# Designing a nanobody against a GrpB family protein

The target was a GrpB family protein from Bacteroidota, or possibly one domain of it.

Target sequence: MTNFIEPHKKEWKTEFDNLRRVLLKILDGYDVDIQHVGSTAISGLHAKPILDIDIIIENKHRLGEIAIELEKVGYQNRGEQGISGRFAFRQTSTLTPKTDHAKKWQKHHLYVCFADSLALKNHLLFRDALLLDEKLVEQYSLLKIRLTKENGMTRDKYTERKTDFIVSVLESLGLDKKELHKITSENCTDRL

Starting nanobody, numbered sequentially along the chain: QVQLQESGGGLVQPGGSLRLSCAASGSISNIYAMGWYRQAPGKQREQVATILGSRFTNYADSVKGRFTISRDNAKNTVYLQMNSLKPEDTAVYYCNARYLDDSGRPVDSWGQGTQVTVSS

This is the structural model for those sequences.
């Protein structure tokens, strides 16, 4: 598996900033916050070249309207997919989100998250911890590299192995047993 | 492959102070978290304080404002400064280190424990 993950690229921040600007225009009139999360948000961390983007909403009643606006520009609403308060939106093509000029976008996973969801809490806590600790970033990069080189590695096994580390880190950041159990049972760390 | 040695326990009066130390040896470059846990007779072991990487600390509610965890990276040693001690703090205190093993799995290593007794 020669290019499953790659070293961090500074261009990922620029690509996110461009997407954020466009998504804010698409969602003009809605009170949203848009965050770059996951491994591509963390300088020095090896990652799949797929951005993870959280649109954060305080008012849960706006979810339906926001979903409609995202669908108008080429996202497919995939729902929660078993993760409470995190709604997945899939690009239907590399031209999603649609703009006045056809533009090929960096591949990304888009989520709408309730501001009080455990999934969002996980995304932000893990990102913020790694952004401030180069040694943690190095350890997580080395783990990913090792996992991608193992013979017989499957997607499920890769996710399980990453989850063990991520859950251990989150526990050290103060998540309690109930939160950790929910994270494990829902696979809330799939994009970390 | 990580060995932990605690020290600094003892008998102290209510309101007193103690400083626990825990020295790590072995495969210390793989450690990503260290902490202190305690177990009183007849009770389950509980988290007291943890430090993730070099700077993120977390404390049990019962010790906030009284206990301080710190780490000396040069000596691979973690400390627990315990002030304003109460009889309820009486327990065996265990040092913990979390590290990735050769297979990349999280592993806990534990010290043998050091007794802290708070009594008048």
């Amino acid at each position: 598996m020669t290019n499953f993950i790659e070293p961090h690229k500074k261009e990922w921040k620029t690509e996110f900033d461009n997407l954020r600007r466009v998504l804010l225009k698409i969602l003009d009139g809605y009170d949203v916050d848009i965050q770059h999360v996951g491994s591509t948000a963390i300088s020095g961390l090896h990652a799949k070249p797929i951005l993870d983007i959280d649109i954060i909403i305080e008012n849960k009643h706006r979810l339906g309207e926001i979903a409609i606006e995202l669908e108008k520009v080429g996202y497919q609403n995939r729902g929660e997919q078993g993760i409470s308060g995190r709604f997945a939106f899939r690009q239907t093509s590399t031209l999603t989100p649609k703009t006045d000029h056809a533009k090929k976008w960096q591949k990304h996973h888009l989520y709408v998250c309730f501001a009080d969801s455990l999934a969002l809490k996980n995304h932000l806590l893990f990102r913020d911890a790694l952004l401030l600790d180069e040694k943690l970033v190095e350890q997580y990069s080395l783990l990913k590299i090792r996992l991608t080189k193992e013979n017989g590695m499957t997607r499920d096994k890769y996710t399980e192995r990453k989850t063990d580390f991520i859950v251990s880190v989150l526990e050290s950041l103060g998540l309690d047993k109930k939160e950790l159990h929910k994270i494990t049972s829902e696979n809330c760390t799939d994009r970390l | 492959q990580v060995q932990l040695q605690e020290s600094g326990g003892g008998l102290v009066q209510p309101g007193g102070s103690l400083r626990l130390s825990c020295a790590a040896s072995g495969s210390i470059s793989n450690i990503y978290a260290m902490g202190w846990y305690r177990q009183a007779p007849g009770k389950q072991r509980e988290q007291v304080a943890t430090i993730l990487g070099s700077r993120f600390t977390n404390y049990a509610d019962s010790v906030k404002g009284r206990f301080t965890i710190s780490r000396d990276n040069a000596k691979n040693t973690v400390y627990l400064q315990m002030n304003s001690l109460k009889p309820e703090d009486t327990a065996v205190y265990y040092c913990n280190a979390r590290y990735l093993d050769d297979s990349g799995r999280p592993v806990d290593s534990w010290g043998q424990g050091t007794q802290v007794t708070v009594s008048s």

All structures and changes in binding described here were computed, and none was checked by experiment.

1. Pro106→Arg, in the binder's CDR3, was predicted to be severely damaging. The proline had rested against target Asp164, Phe165 and Ser168, and the variant could not be placed reliably. A long, charged side chain probably suited this helix face less than a compact, rigid ring.

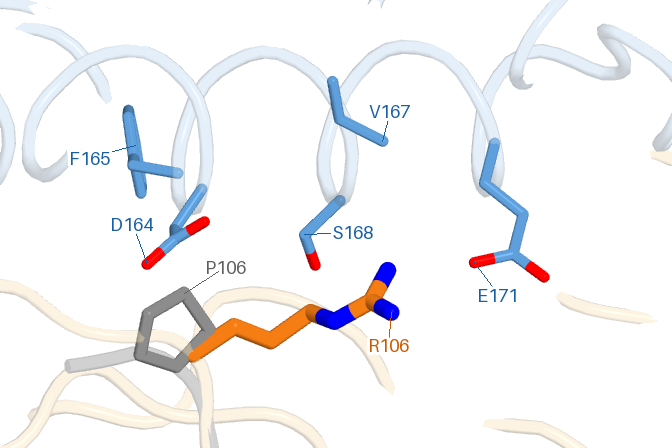
Pro106→Arg laid onto the earlier pose near target Asp164, Phe165 and Ser168, with the old side chain gray, the new one orange and target residues blue. Here and below, any dashes link polar atoms that lie close in one sampled model; the text follows the consensus of the predictions, so the two can differ.

2. With Ser54→Arg in CDR2, predicted binding was essentially unchanged, and the edit was not kept. Both residues hydrogen-bonded to target Asp133 through the backbone, which needs no particular side chain. Arginine formed no salt bridge, although binder Asp102 gained a backbone bond to target Arg146.

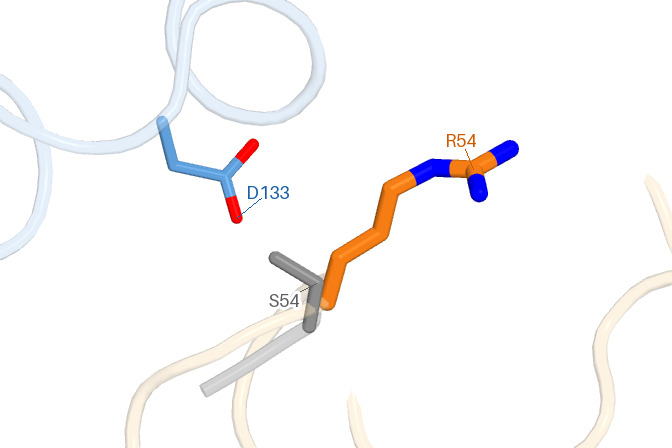
Ser54→Arg beside target Asp133.

3. Leu100→Phe, in CDR3, ranked far lower. Leucine had made a hydrophobic contact with target Phe165, whereas the variant had no dependable pose. The larger, stiffer ring may have been hard to accommodate there.

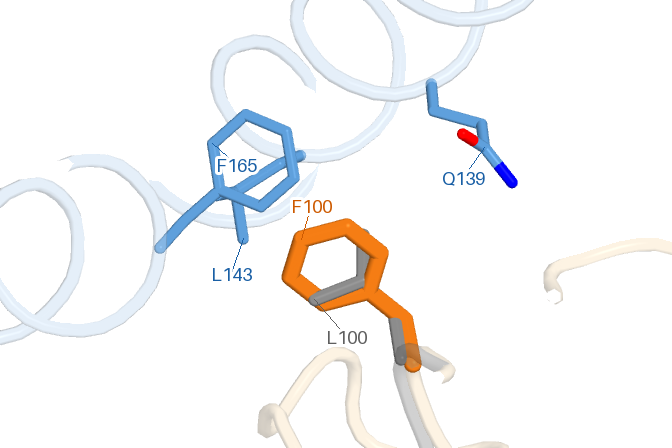
Leu100→Phe laid onto the earlier pose near target Gln139, Leu143 and Phe165.

4. Arg98→Ser, also in CDR3, was much less likely to bind, by the model. Arginine had formed a salt bridge with target Glu171 and hydrogen bonds with Ser172 and the Ser168 backbone. The variant's placement was uncertain, but a short, neutral serine presumably could not replace the charge pair.

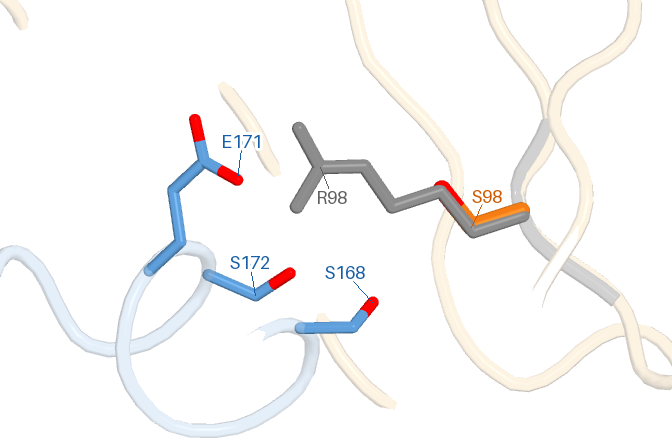
Arg98→Ser laid onto the earlier pose near target Ser168, Glu171 and Ser172.

5. Gly53→Asn, in CDR2, improved predicted binding and entered the working design. Glycine had only grazed target Asp133. Asparagine hydrogen-bonded to Asp133 and Gln139 and lay against Asp133 and Lys135, its amide apparently suiting this polar patch. Binder Ile31 also gained a backbone bond to Gln139, and binder Tyr32 reached target Leu136, while binder Leu52 lost contact with Leu136 and Ser172.

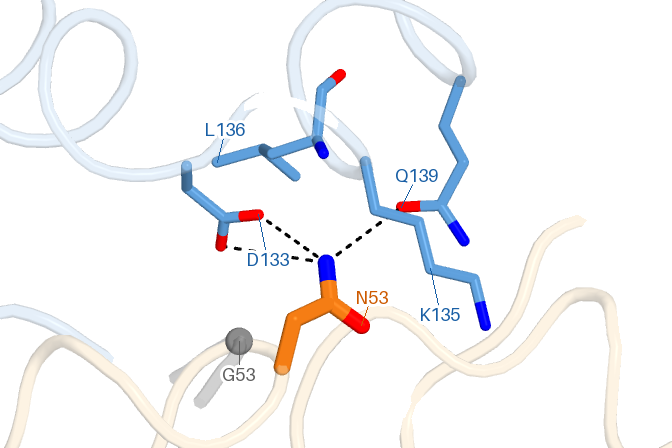
Gly53→Asn among target Asp133, Lys135, Leu136 and Gln139.

6. Asp102→His, in CDR3, was predicted to be tolerated, without benefit, and was set aside. Each residue came only marginally close to target Arg146, so the aspartate's negative charge had probably contributed little.

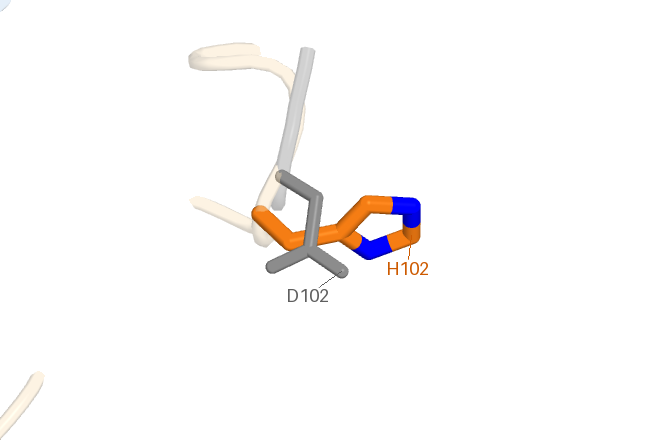
Asp102→His, with no target residue close enough to draw.

7. Asn58→Val, in CDR2, was expected to hurt. Both side chains touched target Leu173, so the more hydrophobic one found no new partner. The hydrogen bond from binder Thr50 to the target Ser172 backbone disappeared, and binder Gln47 formed one instead. That rearrangement may have been unfavorable, though the contacts did not settle the cause.

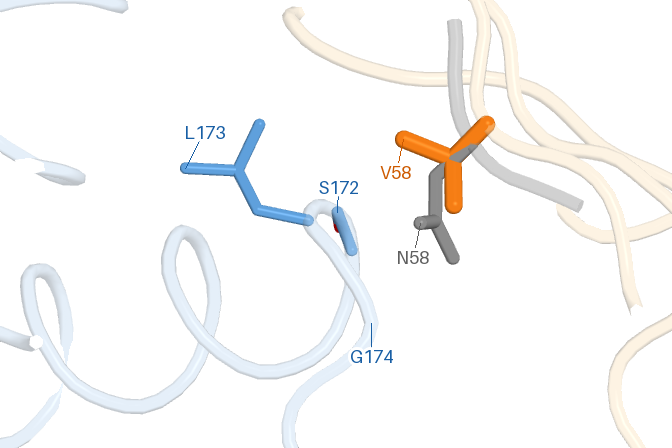
Asn58→Val near target Ser172, Leu173 and Gly174.

8. Arg98→Lys ranked higher and was carried forward alongside Asn53. Lysine kept the salt bridge to target Glu171 but gave up arginine's hydrogen bonds to Ser168 and Ser172. Binder Tyr37, in the framework, gained a hydrogen bond to Glu171, binder Asn30 replaced Ile31 in bonding to target Gln139, and Asn53 eased away from target Asp133. Taken with the serine variant, this suggested that the positive charge mattered most, and that a slimmer side chain may have let Tyr37 share the glutamate.

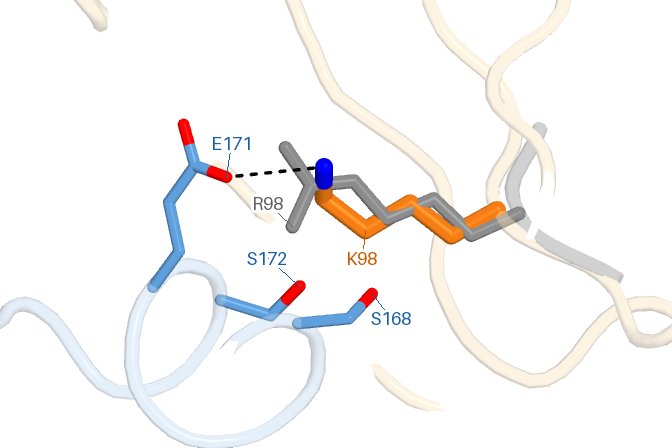
Arg98→Lys near target Ser168, Glu171 and Ser172.

9. After Ala33→Gly, in CDR1, predicted binding was sharply reduced. Alanine had only brushed target Ser172, and glycine made no lasting contact. Binder Asn30 lost its bond to target Gln139, and binder Ser54 its contact with target Asp133. So slight a direct contact hardly explained the drop, and flexible glycine may instead have unsettled the loop.

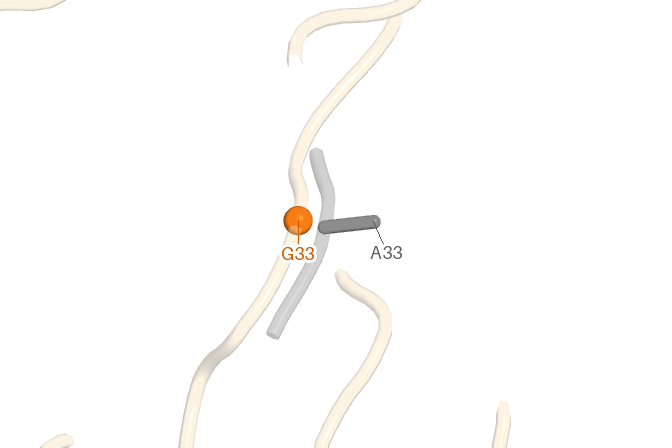
Ala33→Gly, with the old binder laid onto the new pose and no target residue close enough to draw.

10. Leu100→Ile was less likely to bind, by the model. Isoleucine still met target Phe165 and also reached Gln139. Binder Ile31 and Asn53 gained hydrogen bonds to target Gln139 and Asp133, respectively, while binder Asn30 and Ser54 lost their contacts with those residues. The contacts offered no clear cause, but branching next to the backbone may have fitted less well than leucine's shape.

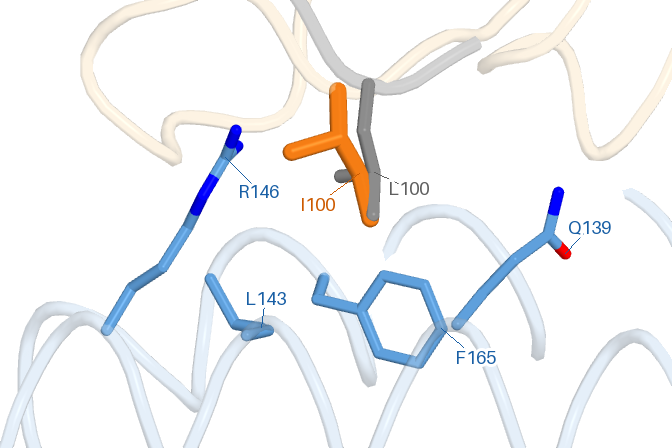
Leu100→Ile near target Gln139, Leu143, Arg146 and Phe165.

11. Arg105→Val, in CDR3, ranked lower. The arginine had lain against target Arg161 despite their like charges. Valine held no stable contact with the target, although binder Lys98 gained one with Ser168. Arginines can stack against each other, and losing that surface probably cost more than relieving the repulsion saved.

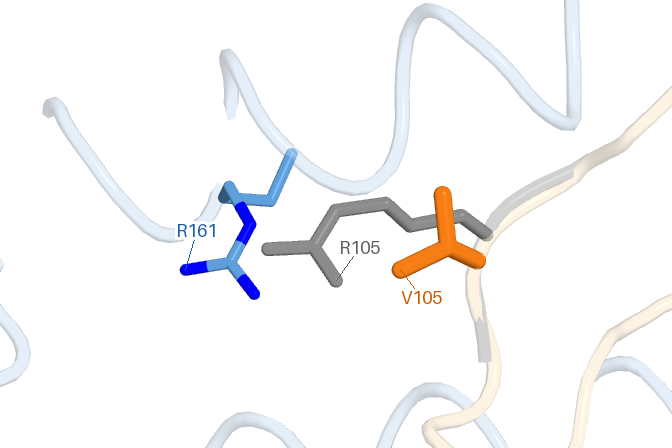
Arg105→Val beside target Arg161.

12. Ile31→Leu, in CDR1, made no appreciable difference to predicted binding and was not adopted. Isoleucine had skimmed target Gln139, and leucine hydrogen-bonded to it through the backbone. Neither side chain appeared to contribute much.

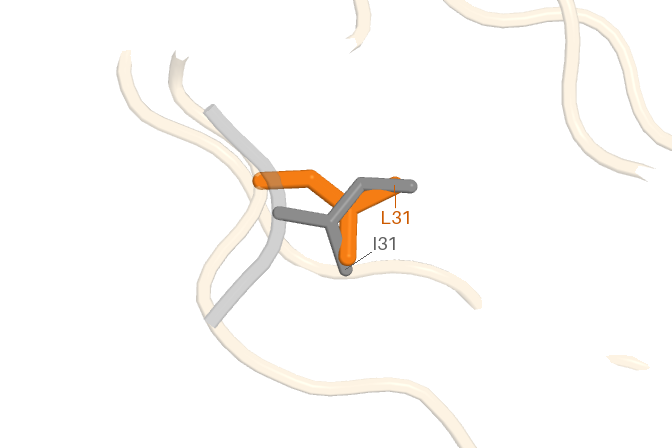
Ile31→Leu, with no target residue close enough to draw.

13. Leu100→Phe, now made in the design carrying Asn53 and Lys98, was again predicted to be very damaging. This time a pose emerged, with the ring touching target Gln139 and Leu143 as well as Phe165. Binder Lys98 gained contact with target Ser168, but Asn30 lost its bond to Gln139 and Arg105 slipped off target Arg161. The extra bulk may have won local contact by displacing other parts of the interface.

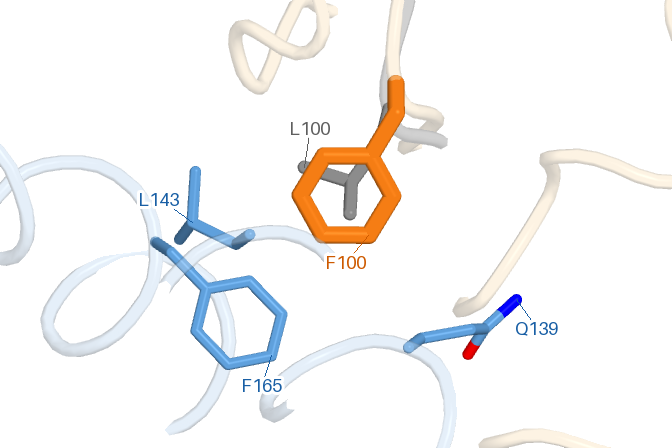
Leu100→Phe among target Gln139, Leu143 and Phe165.

14. Asn53→Leu reduced predicted binding. In the working design, asparagine by now only skirted target Asp133 and Lys135, whereas leucine leaned on Lys135. Since both glycine and leucine had ranked below asparagine, these charged surroundings seemed to favor a modest polar side chain, even without steady hydrogen bonds.

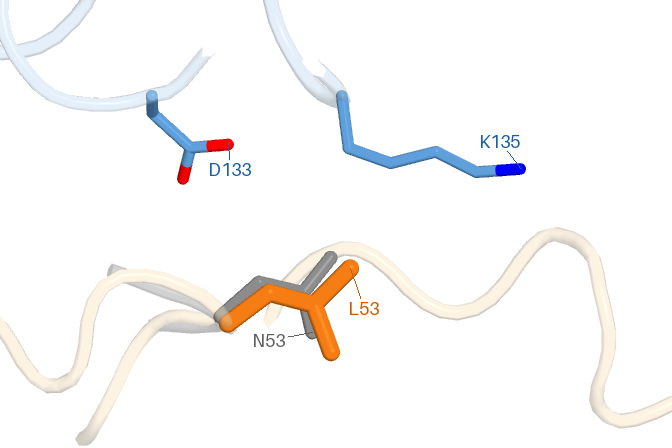
Asn53→Leu beside target Asp133 and Lys135.

15. Phe56→Met, in CDR2, was predicted to be advantageous and joined the working design. Phenylalanine had rested on target Leu173, while methionine settled against Ala129, and binder Ser54 gained contact with target Leu132. A flexible hydrophobic chain may have followed this nonpolar surface better than a rigid ring.

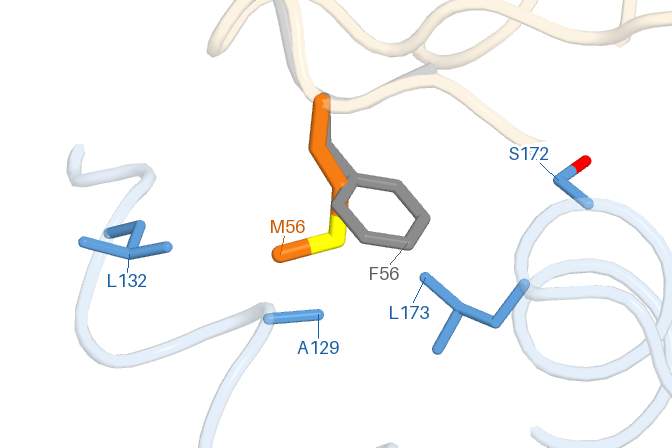
Phe56→Met near target Ala129, Leu132, Ser172 and Leu173.

16. Ser29→Glu, in CDR1, ranked neither higher nor lower and was left out. The backbone hydrogen bond to target Lys135 persisted, but glutamate formed no salt bridge with the lysine. A nearby opposite charge was apparently not enough to help.

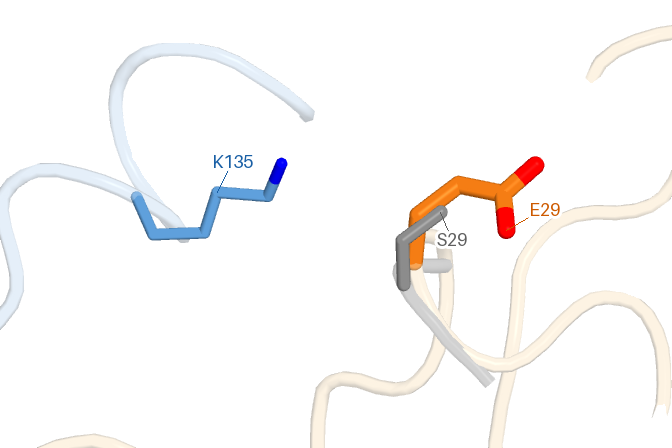
Ser29→Glu beside target Lys135.

17. Leu52→Phe, in CDR2, was expected neither to help nor to hurt, so leucine stayed. The ring kept leucine's contacts with target Ser172 and Leu173 and extended to Leu136 and Val169, while binder Ser54 lost touch with target Leu132. This hydrophobic patch seemed to have room for either residue, with gains and losses perhaps cancelling.

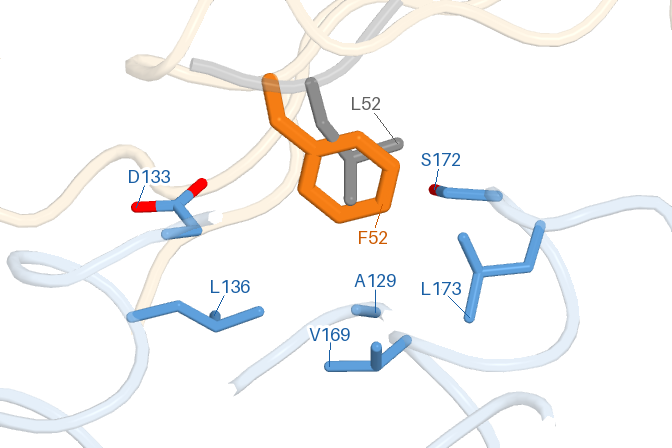
Leu52→Phe among target Leu136, Val169, Ser172 and Leu173.

18. Ser103→Glu, in CDR3, left predicted binding about level and was not retained. Either residue used its backbone to hydrogen-bond to target Arg161. The added negative charge found no salt-bridge partner, which probably explained the lack of effect.

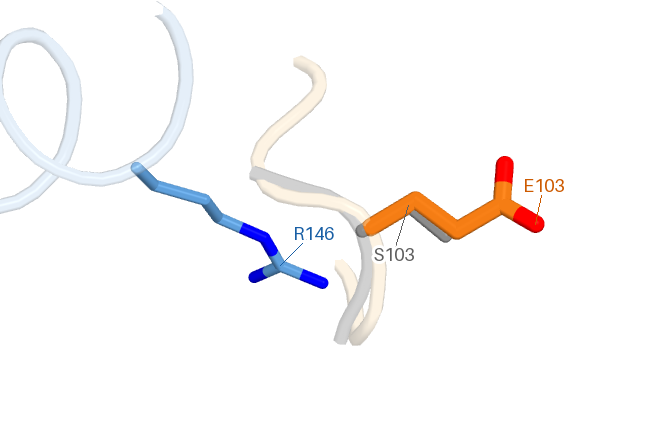
Ser103→Glu near target Arg146.

The best design overall combined Gly53→Asn, Arg98→Lys and Phe56→Met. It ranked far higher than the starting nanobody, and its interface was predicted with confidence.

Final sequence: QVQLQESGGGLVQPGGSLRLSCAASGSISNIYAMGWYRQAPGKQREQVATILNSRMTNYADSVKGRFTISRDNAKNTVYLQMNSLKPEDTAVYYCNAKYLDDSGRPVDSWGQGTQVTVSS

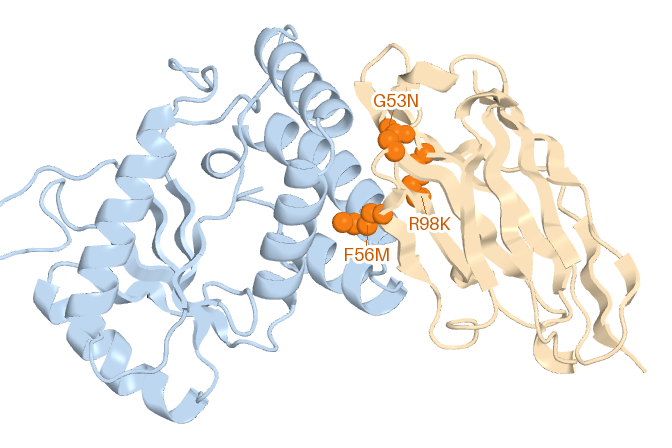
The final complex, with the target pale blue, the binder pale orange and the side chains that differ from the start as orange spheres.

On this largely helical target surface, the predictions favored a binder that paired a positive charge with target Glu171, ideally Lys98 accompanied by Tyr37. Around target Phe165 they favored a close fit from binder Leu100 and Pro106. Binder Tyr32, which was never varied, also covered Phe165 and its neighbors and hydrogen-bonded to target Ser168.

In CDR2, the predictions favored a flexible, hydrophobic Met56 at target Ala129, leucine or phenylalanine at position 52 against target Leu173, and a polar Asn53 near target Asp133 and Lys135. They also favored keeping binder Ala33, Asn58 and Arg105. Binder positions 29, 31, 54, 102 and 103, whose contacts were marginal or ran through the backbone when tested, accepted the edits tried without predicted gain.

The edits to avoid, by the model, were above all serine at binder position 98, phenylalanine at 100, arginine at 106 and glycine at 33. Isoleucine at 100, leucine at 53 and valine at 58 or 105 carried smaller but clear predicted penalties. Touching more of the target did not by itself improve predicted binding.